# Editing a minibinder against pyridoxine/pyridoxamine 5'-phosphate oxidase

The starting design is a 94-residue minibinder that lays two helices and an acidic N-terminal loop against pyridoxine/pyridoxamine 5'-phosphate oxidase from Actinomycetes. All structures and outcomes here come from modelling, and none has been checked by experiment.

Target sequence: MGVELSEAVRALIDGRNYAALATINADGGPQTSAMWVGRDGDDLLFSTVAGRSKERNMRRDPRVSVTIMDREDPERYTEIRGRASITPDPERSLDNELSHKYDGRDAGPDAPGAERVIVRVVAERVTGHVR

Starting binder: GNFFDDDDDDMDFERFIEYALKKIESGEINDKDALIQFLMFLIIMVKQNPKFGDEDVQELYDLLRELQKKKKVSEETLKKVRELLEKLKEKLKS

Predicted starting complex, target first:
């Protein structure tokens, strides 16, 4: 079951900080991506495209780690371990929401045939300097 | 566009550095906020790789703090970032 996030952790997610999202490759090694991040209650939200390595990894093994460093004080960071689930985003609603958060505008066009998905991470453990 | 929302699924650390060097040279990474976030992501990747030590992490933090003090990214700062990226790339090959 998910854990409740502190106000300090919520603030790191809500800020314009990039998240480092780690997923598990088929060989058990990590793959880490820099991602825009959003929040729905205490769940973390990411937008990606079906078929990317991170998306395939999370379908196979939902365990993820998310690190968010405060861009104004990088020693203030949180690490959130949890589980990912993936749902379609055919209207690209999350993609556009995140683009507005970080860039102040709607997302640009995806490649033809791209299928946007929402990755929802339910937090199971929070560590780091901001908890 | 998100700088990191690229189609390259299997980008390893060396290719990530080469990609970043290309983006800096083309001017696609030239504003302060983008460069700060790029350096922060590098710190995470460097800490995860056993070929690097505390001195490499410290160099990244020092450059990040220097960048945070400035209102805009200067050509001098971009040169320092490029030089650090080239140094990291060389250490990956050794």
């Amino acid at each position: 079951m998910g854990v409740e996030l502190s106000e300090a952790v919520r603030a790191l997610i809500d800020g314009r900080n990039y998240a480092a999202l780690a997923t598990i490759n088929a060989d058990g090694g990590p793959q880490t991506s820099a991602m825009w991040v959003g929040r729905d209650g205490d769940d973390l939200l990411f937008s990606t495209v079906a078929g990317r390595s991170k998306e395939r990894n999370m379908r196979r093994d939902p365990r993820v780690s998310v690190t968010i460093m405060d861009r104004e004080d990088p020693e203030r960071y949180t690490e959130i371990r949890g589980r990912a689930s993936i749902t379609p985003d055919p209207e690209r609603s999350l993609d556009n929401e995140l683009s507005h958060k970080y860039d102040g505008r709607d997302a640009g066009p995806d490649a033809p045939g791209a299928e946007r998905v929402i990755v929802r991470v339910v937090a199971e453990r929070v560590t780091g300097h901001v908890r | 566009g998100n700088f990191f929302d690229d189609d390259d699924d299997d980008m390893d650390f060396e290719r990530f550095i080469e990609y970043a060097l290309k983006k800096i040279e083309s001017g696609e990474i030239n504003d302060k906020d983008a460069l700060i976030q790029f350096l922060m992501f590098l710190i995470i990747m460097v800490k995860q790789n056993p070929k690097f030590g505390d001195e490499d992490v410290q160099e990244l933090y020092d450059l990040l703090r220097e960048l945070q003090k400035k209102k805009k990214v200067s050509e001098e700062t971009l040169k320092k970032v490029r030089e650090l990226l080239e140094k990291l790339k060389e250490k990956l090959k050794s």

Binder helix 2 supplies the hydrophobic centre, with Met40, Phe41 and Ile44 covering a patch that includes target strand residues Ala20, Ala34 and Met69. Helix 3 meets the target loop from Arg71 to Glu75. In the binder's N-terminal loop, Asn2 and Phe4 rest against target Trp36 and Tyr18 respectively, while aspartates pair with target Arg52, Arg56 and Arg116.

Each trial edits the best binder so far, called the parent sequence, and is compared with it.

## Trial 1: Positions 4 and 68

Changing phenylalanine 4 to proline and glutamine 68 to glycine is predicted to impair binding. In the parent sequence, Phe4 lies against target Tyr18 and Ala34, and Gln68 hydrogen-bonds to the backbone of target Arg71 and Glu72. Both side chains are lost, but the variant cannot be placed reliably, so neither loss can be singled out.

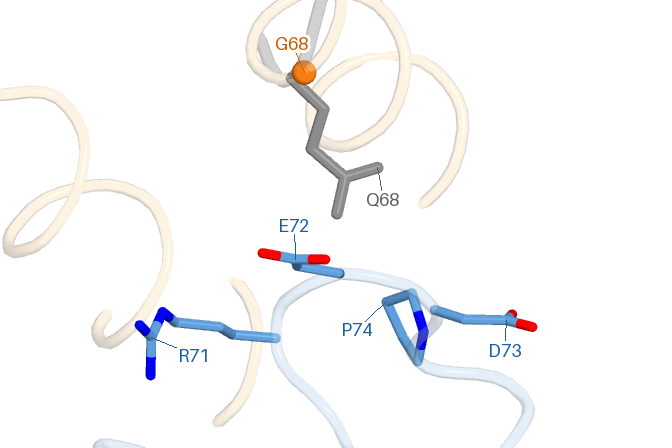
Glutamine 68 to glycine, overlaid on the parent pose near target Arg71 to Pro74, with the old side chain gray, the new one orange and target residues blue. In every panel, a dashed line is a polar contact in that particular model; the text follows the consensus of the predictions, so the two can differ.

## Trial 2: Positions 5 and 41

For aspartate 5 to tryptophan with phenylalanine 41 to serine, the predicted effect is negative. Asp5 forms salt bridges with target Arg52 and Arg116, while Phe41 covers target Ala20 and Thr32 to Ala34. No dependable complex emerges, though losing either the charge or the hydrophobic ring could plausibly hurt.

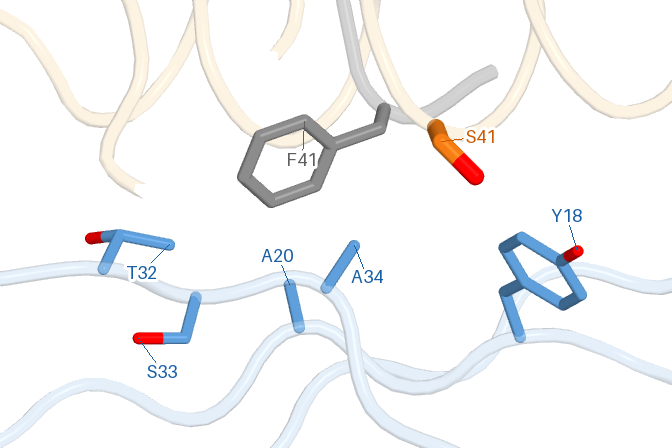
Phenylalanine 41 to serine, with target Tyr18, Ala20 and Thr32 to Ala34.

## Trial 3: Position 6

Aspartate 6 to glutamine is predicted to improve binding. The aspartate only grazes target Arg52, and the glutamine lightly brushes Arg52 and Lys54. Elsewhere, hydrogen bonds appear from the binder's Gly1 backbone to target Asp103, and from binder Asp8 to the target's Lys54 backbone. Removing a charge from a run of aspartates may let the loop settle better. The edit is carried forward.

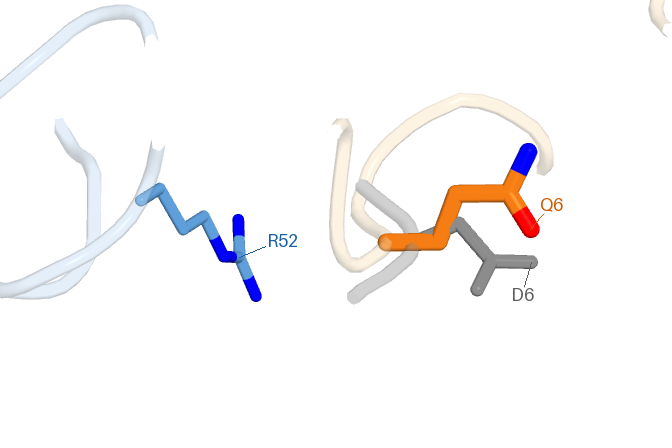
Aspartate 6 to glutamine, beside target Arg52.

## Trial 4: Positions 2 and 4

Together, asparagine 2 to serine and phenylalanine 4 to proline have a strongly negative predicted effect. The original residues lean on target Trp36, Tyr18 and Ala34, and where their replacements sit is uncertain. Proline removes an aromatic ring and restricts the backbone, but this pair cannot show how much each edit matters.

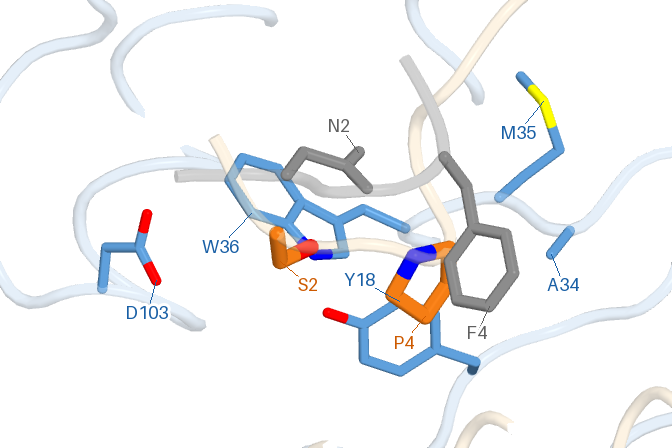
Asparagine 2 to serine and phenylalanine 4 to proline, overlaid on the parent pose near target Tyr18, Ala34 and Trp36.

## Trial 5: Position 61

The predicted effect of tyrosine 61 to lysine is positive. The tyrosine merely skims target Met69, Pro74 and Glu75, whereas the lysine forms a salt bridge with Glu75. Binder Arg65 gives up its own bridge to that glutamate, and binder Met40 gains contact with target Asp70. A flexible cation seems to suit this acidic loop better than a loosely placed ring. Lys61 joins the parent sequence.

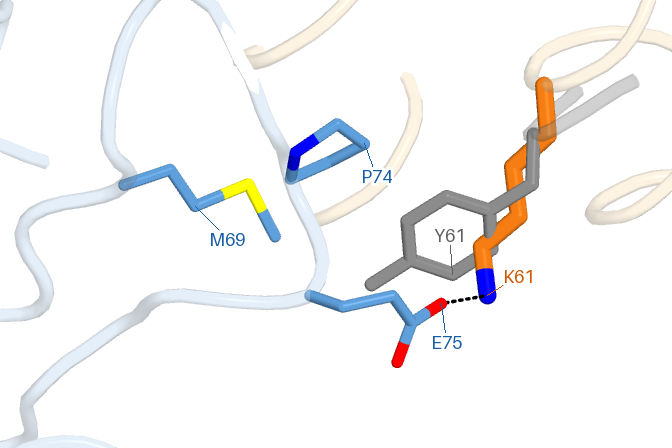
Tyrosine 61 to lysine, with target Met69, Pro74 and Glu75.

## Trial 6: Position 2

On its own, asparagine 2 to serine is predicted to impair binding. Serine still touches target Trp36, and binder Arg65 regains target Glu75. However, binder Gly1 loses its hydrogen bond to target Asp103, and binder Asp8 loses contact with target Arg52 and Ser53. The cost may lie in how the loop is seated.

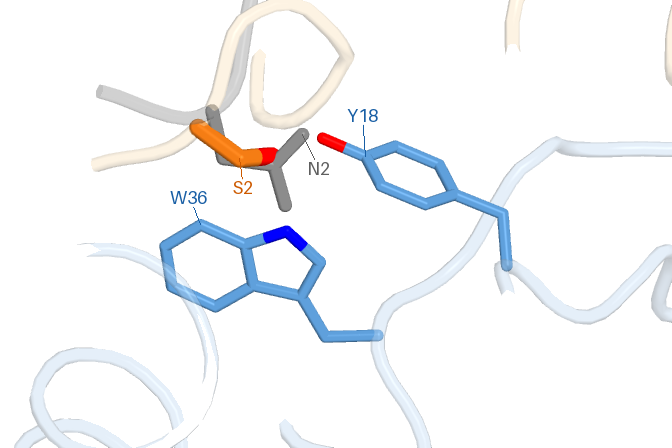
Asparagine 2 to serine, near target Tyr18 and Trp36.

## Trial 7: Position 11

Methionine 11 to glutamate is predicted to impair binding severely. Met11 has no lasting contact with the target and the variant has no trustworthy placement, so contacts do not explain the result. Another negative charge might disturb an already acidic loop.

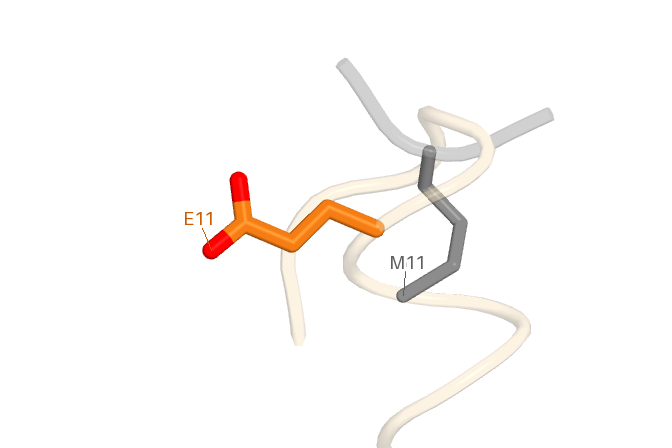
Methionine 11 to glutamate, with no target residue close enough to draw.

## Trial 8: Position 68

Taken alone, glutamine 68 to glycine has a large negative predicted effect. The hydrogen bonding to the backbone of target Arg71 and Glu72 disappears, and glycine makes no stable contact in its place. Binder Asp8 also loses target Gln31, Arg52 and Lys54, although binder Asp9 gains a hydrogen bond to the target's Ser53 backbone. Helix 3 probably loses a useful polar anchor.

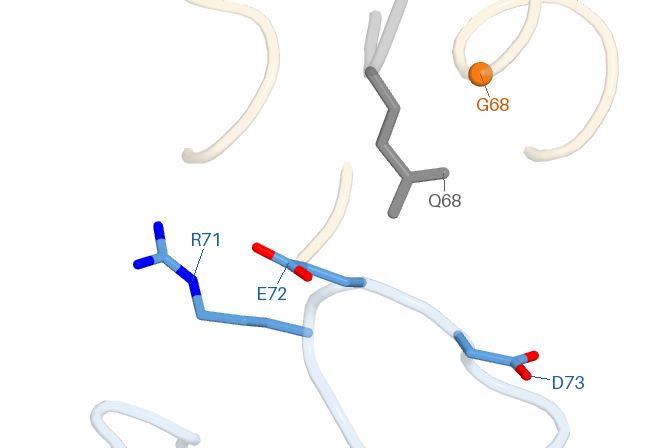
Glutamine 68 to glycine, beside target Arg71, Glu72 and Asp73.

## Trial 9: Positions 37 and 68

Combining glutamine 37 to methionine with glutamine 68 to glycine is predicted to improve binding. Gln37 touches target Tyr18 and hydrogen-bonds to the backbone of Arg16 and Tyr18. Methionine trades that bonding for broader contact with target Tyr18, Ala34, Met35 and Trp36, and binder Ile36 now reaches Tyr18 too. Gly68 hardly meets target Glu72.

Since the glycine alone does badly on the same parent sequence, the benefit points to Met37, whose flexible, nonpolar chain likely fits this hydrophobic patch. Both edits are carried forward.

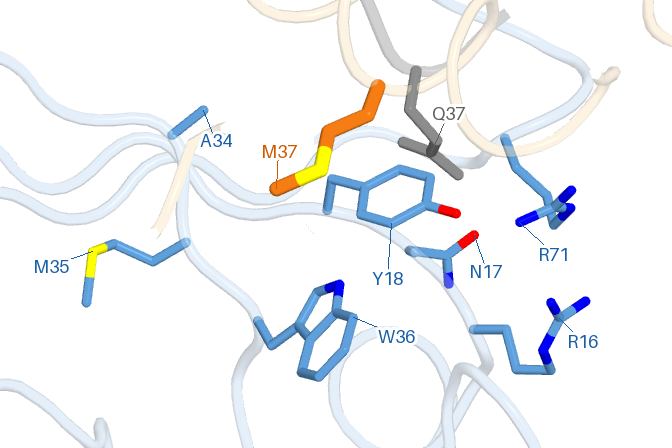
Glutamine 37 to methionine, with target Arg16, Tyr18, Ala34, Met35 and Trp36.

## Trial 10: Positions 33 and 37

With aspartate 33 to methionine and methionine 37 to phenylalanine, the predicted effect is strongly negative. The first edit removes the charge that pairs with target Arg16 and Arg71. The second puts a rigid ring where methionine fits against target Tyr18 and Trp36. Either could be responsible, and the modelled complex is too uncertain to tell.

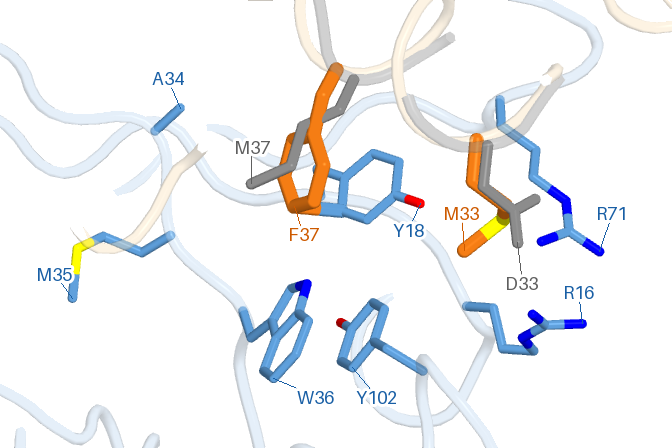
Aspartate 33 to methionine and methionine 37 to phenylalanine, near target Arg16, Tyr18, Trp36 and Arg71.

## Trial 11: Position 4

Phenylalanine 4 to proline, now by itself, is predicted to impair binding. Phenylalanine sits against target Ala34, which proline scarcely reaches, and binder Gly1 loses its hydrogen bond to target Asp103. Binder Asp5 moves clear of the like charges on target Asp95 and Asp110, but that apparently does not compensate.

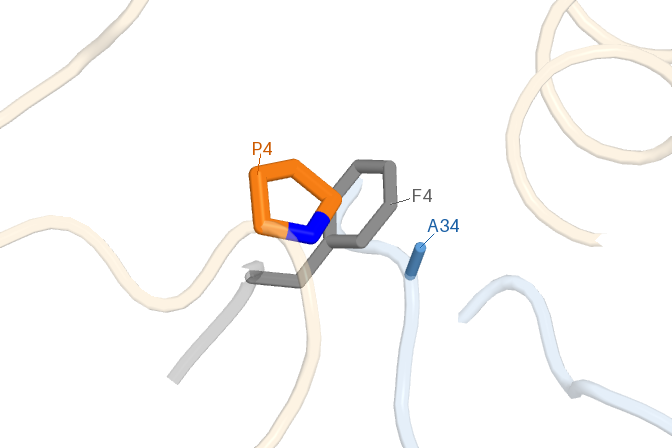
Phenylalanine 4 to proline, beside target Ala34.

## Trial 12: Position 11

Methionine 11 to glutamate, applied to the current parent sequence, again has a strongly negative predicted effect. As before, there is no persistent target contact to lose and no reliable placement of the variant. The repeat suggests that Met11 matters to the binder's own structure.

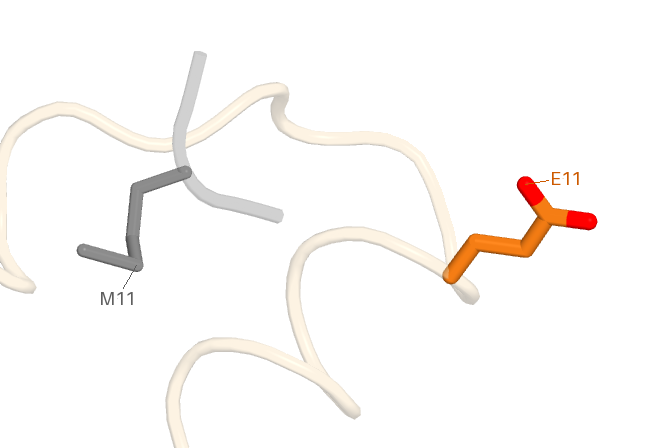
Methionine 11 to glutamate, overlaid on the parent pose, with no target residue near enough to show.

## Trial 13: Position 2

Changing asparagine 2 to tryptophan is predicted to impair binding greatly. The ring keeps contact with target Trp36 and adds Tyr18, and binder Phe41 gains target Ala20. Meanwhile, binder Met37 loses target Met35 and Trp36. The bulky newcomer may be competing with Met37 for the same surface.

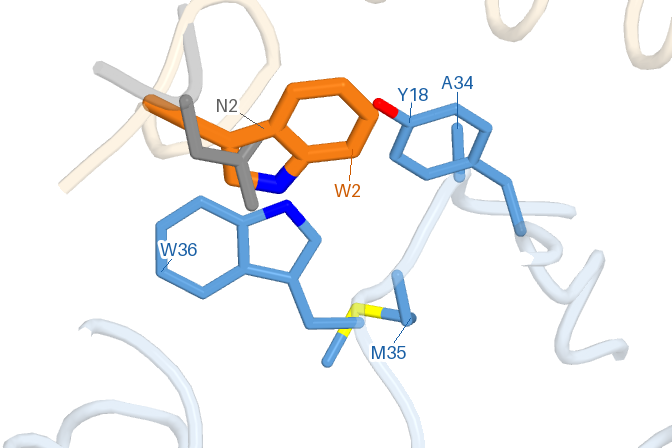
Asparagine 2 to tryptophan, with target Tyr18, Ala34, Met35 and Trp36.

## Trial 14: Position 41

For phenylalanine 41 to glutamine, the predicted effect is large and negative. The ring lies across target Thr32, Ser33 and Ala34. Glutamine still touches Ala34 and hydrogen-bonds to the backbone of Thr32 and Ala34, but binder Met45 loses target Thr32, and binder Gly1 and Asp9 lose hydrogen bonds. The new polar contacts probably cannot repay the cost of burying an amide in place of a hydrophobic ring.

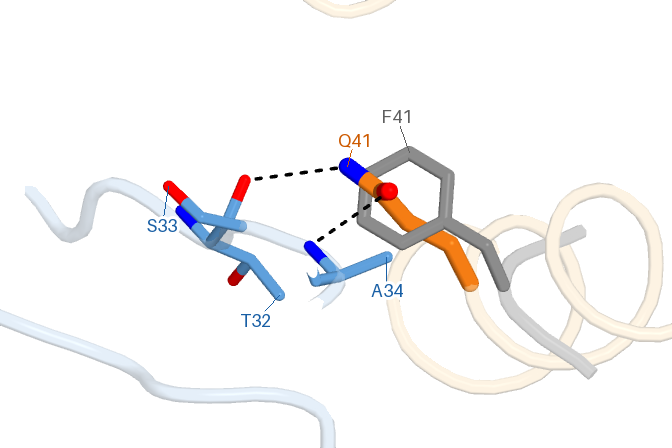
Phenylalanine 41 to glutamine, against target Thr32, Ser33 and Ala34.

## Trial 15: Position 64

Leucine 64 to phenylalanine is predicted to improve binding. Leucine touches target Glu72 and Pro74, and the ring keeps both while extending to Met69, Asp70 and Arg71. Binder Met40 also gains target Ala34. The larger side chain appears to fill spare room along the target loop, and the edit is kept.

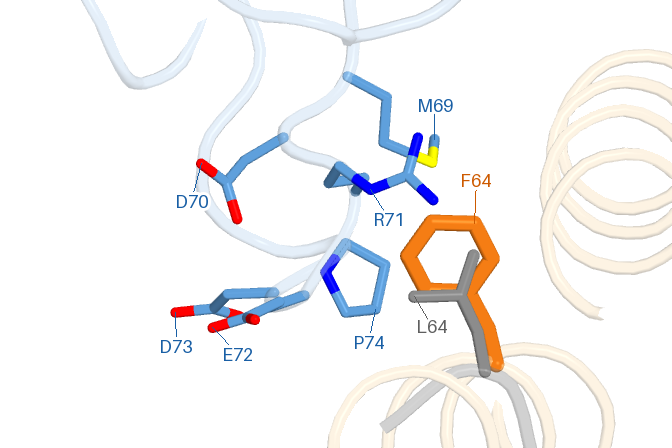
Leucine 64 to phenylalanine, alongside target Met69 to Pro74.

## Trial 16: Position 2

Asparagine 2 to leucine has a negative predicted effect. Leucine adds target Met35 to the existing Trp36 contact, but binder Met37 loses Trp36, echoing the tryptophan edit. Since the smaller serine also does worse, bulk cannot be the whole explanation, and asparagine may support a particular loop shape.

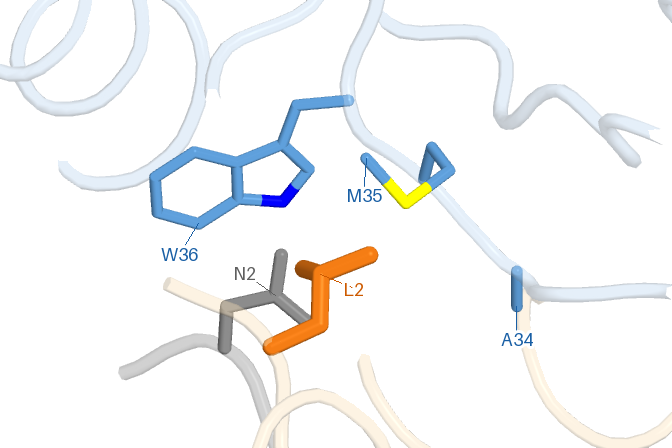
Asparagine 2 to leucine, near target Ala34, Met35 and Trp36.

## What this target wants from a binder

The best design comes from trial 15 and is predicted to bind far better than the start, with a confidently modelled interface. Its new residues are Gln6, Met37, Lys61, Phe64 and Gly68.

Final binder: GNFFDQDDDDMDFERFIEYALKKIESGEINDKDALIMFLMFLIIMVKQNPKFGDEDVQELKDLFRELGKKKKVSEETLKKVRELLEKLKEKLKS

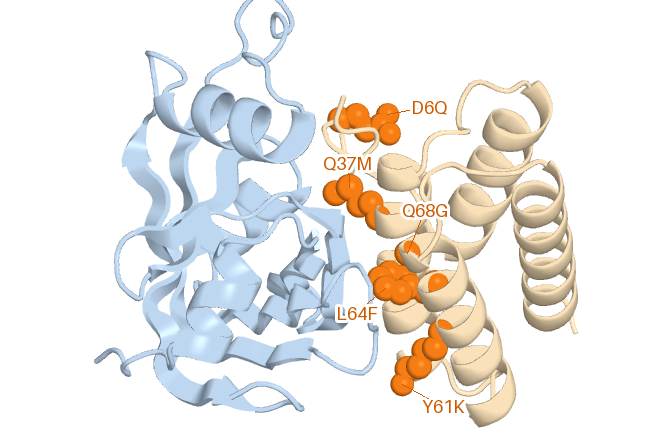
The final complex, with the target pale blue, the binder pale orange and side chains that differ from the start as orange spheres.

The predictions favor a hydrophobic face on binder helix 2, with flexible methionine at 37 and phenylalanine at 41, supported by Met40 and Ile44 over the target's strands. On helix 3, they favor an aromatic ring at 64 along the target loop and a positive charge at 61 facing target Glu75.

Around that centre, the best model keeps binder Asp5, Asp8, Asp9 and Asp33 paired with the target's arginines and Lys54, while neutral glutamine is preferred at 6. The binder's loop also does best retaining Asn2, Phe4 and Met11.

The predictions argue against a polar residue at binder position 41, proline at 4, glutamate at 11, and serine, leucine or tryptophan at 2. Gly68 is carried along with Met37 and shows no benefit of its own, so it should not be copied as a design rule.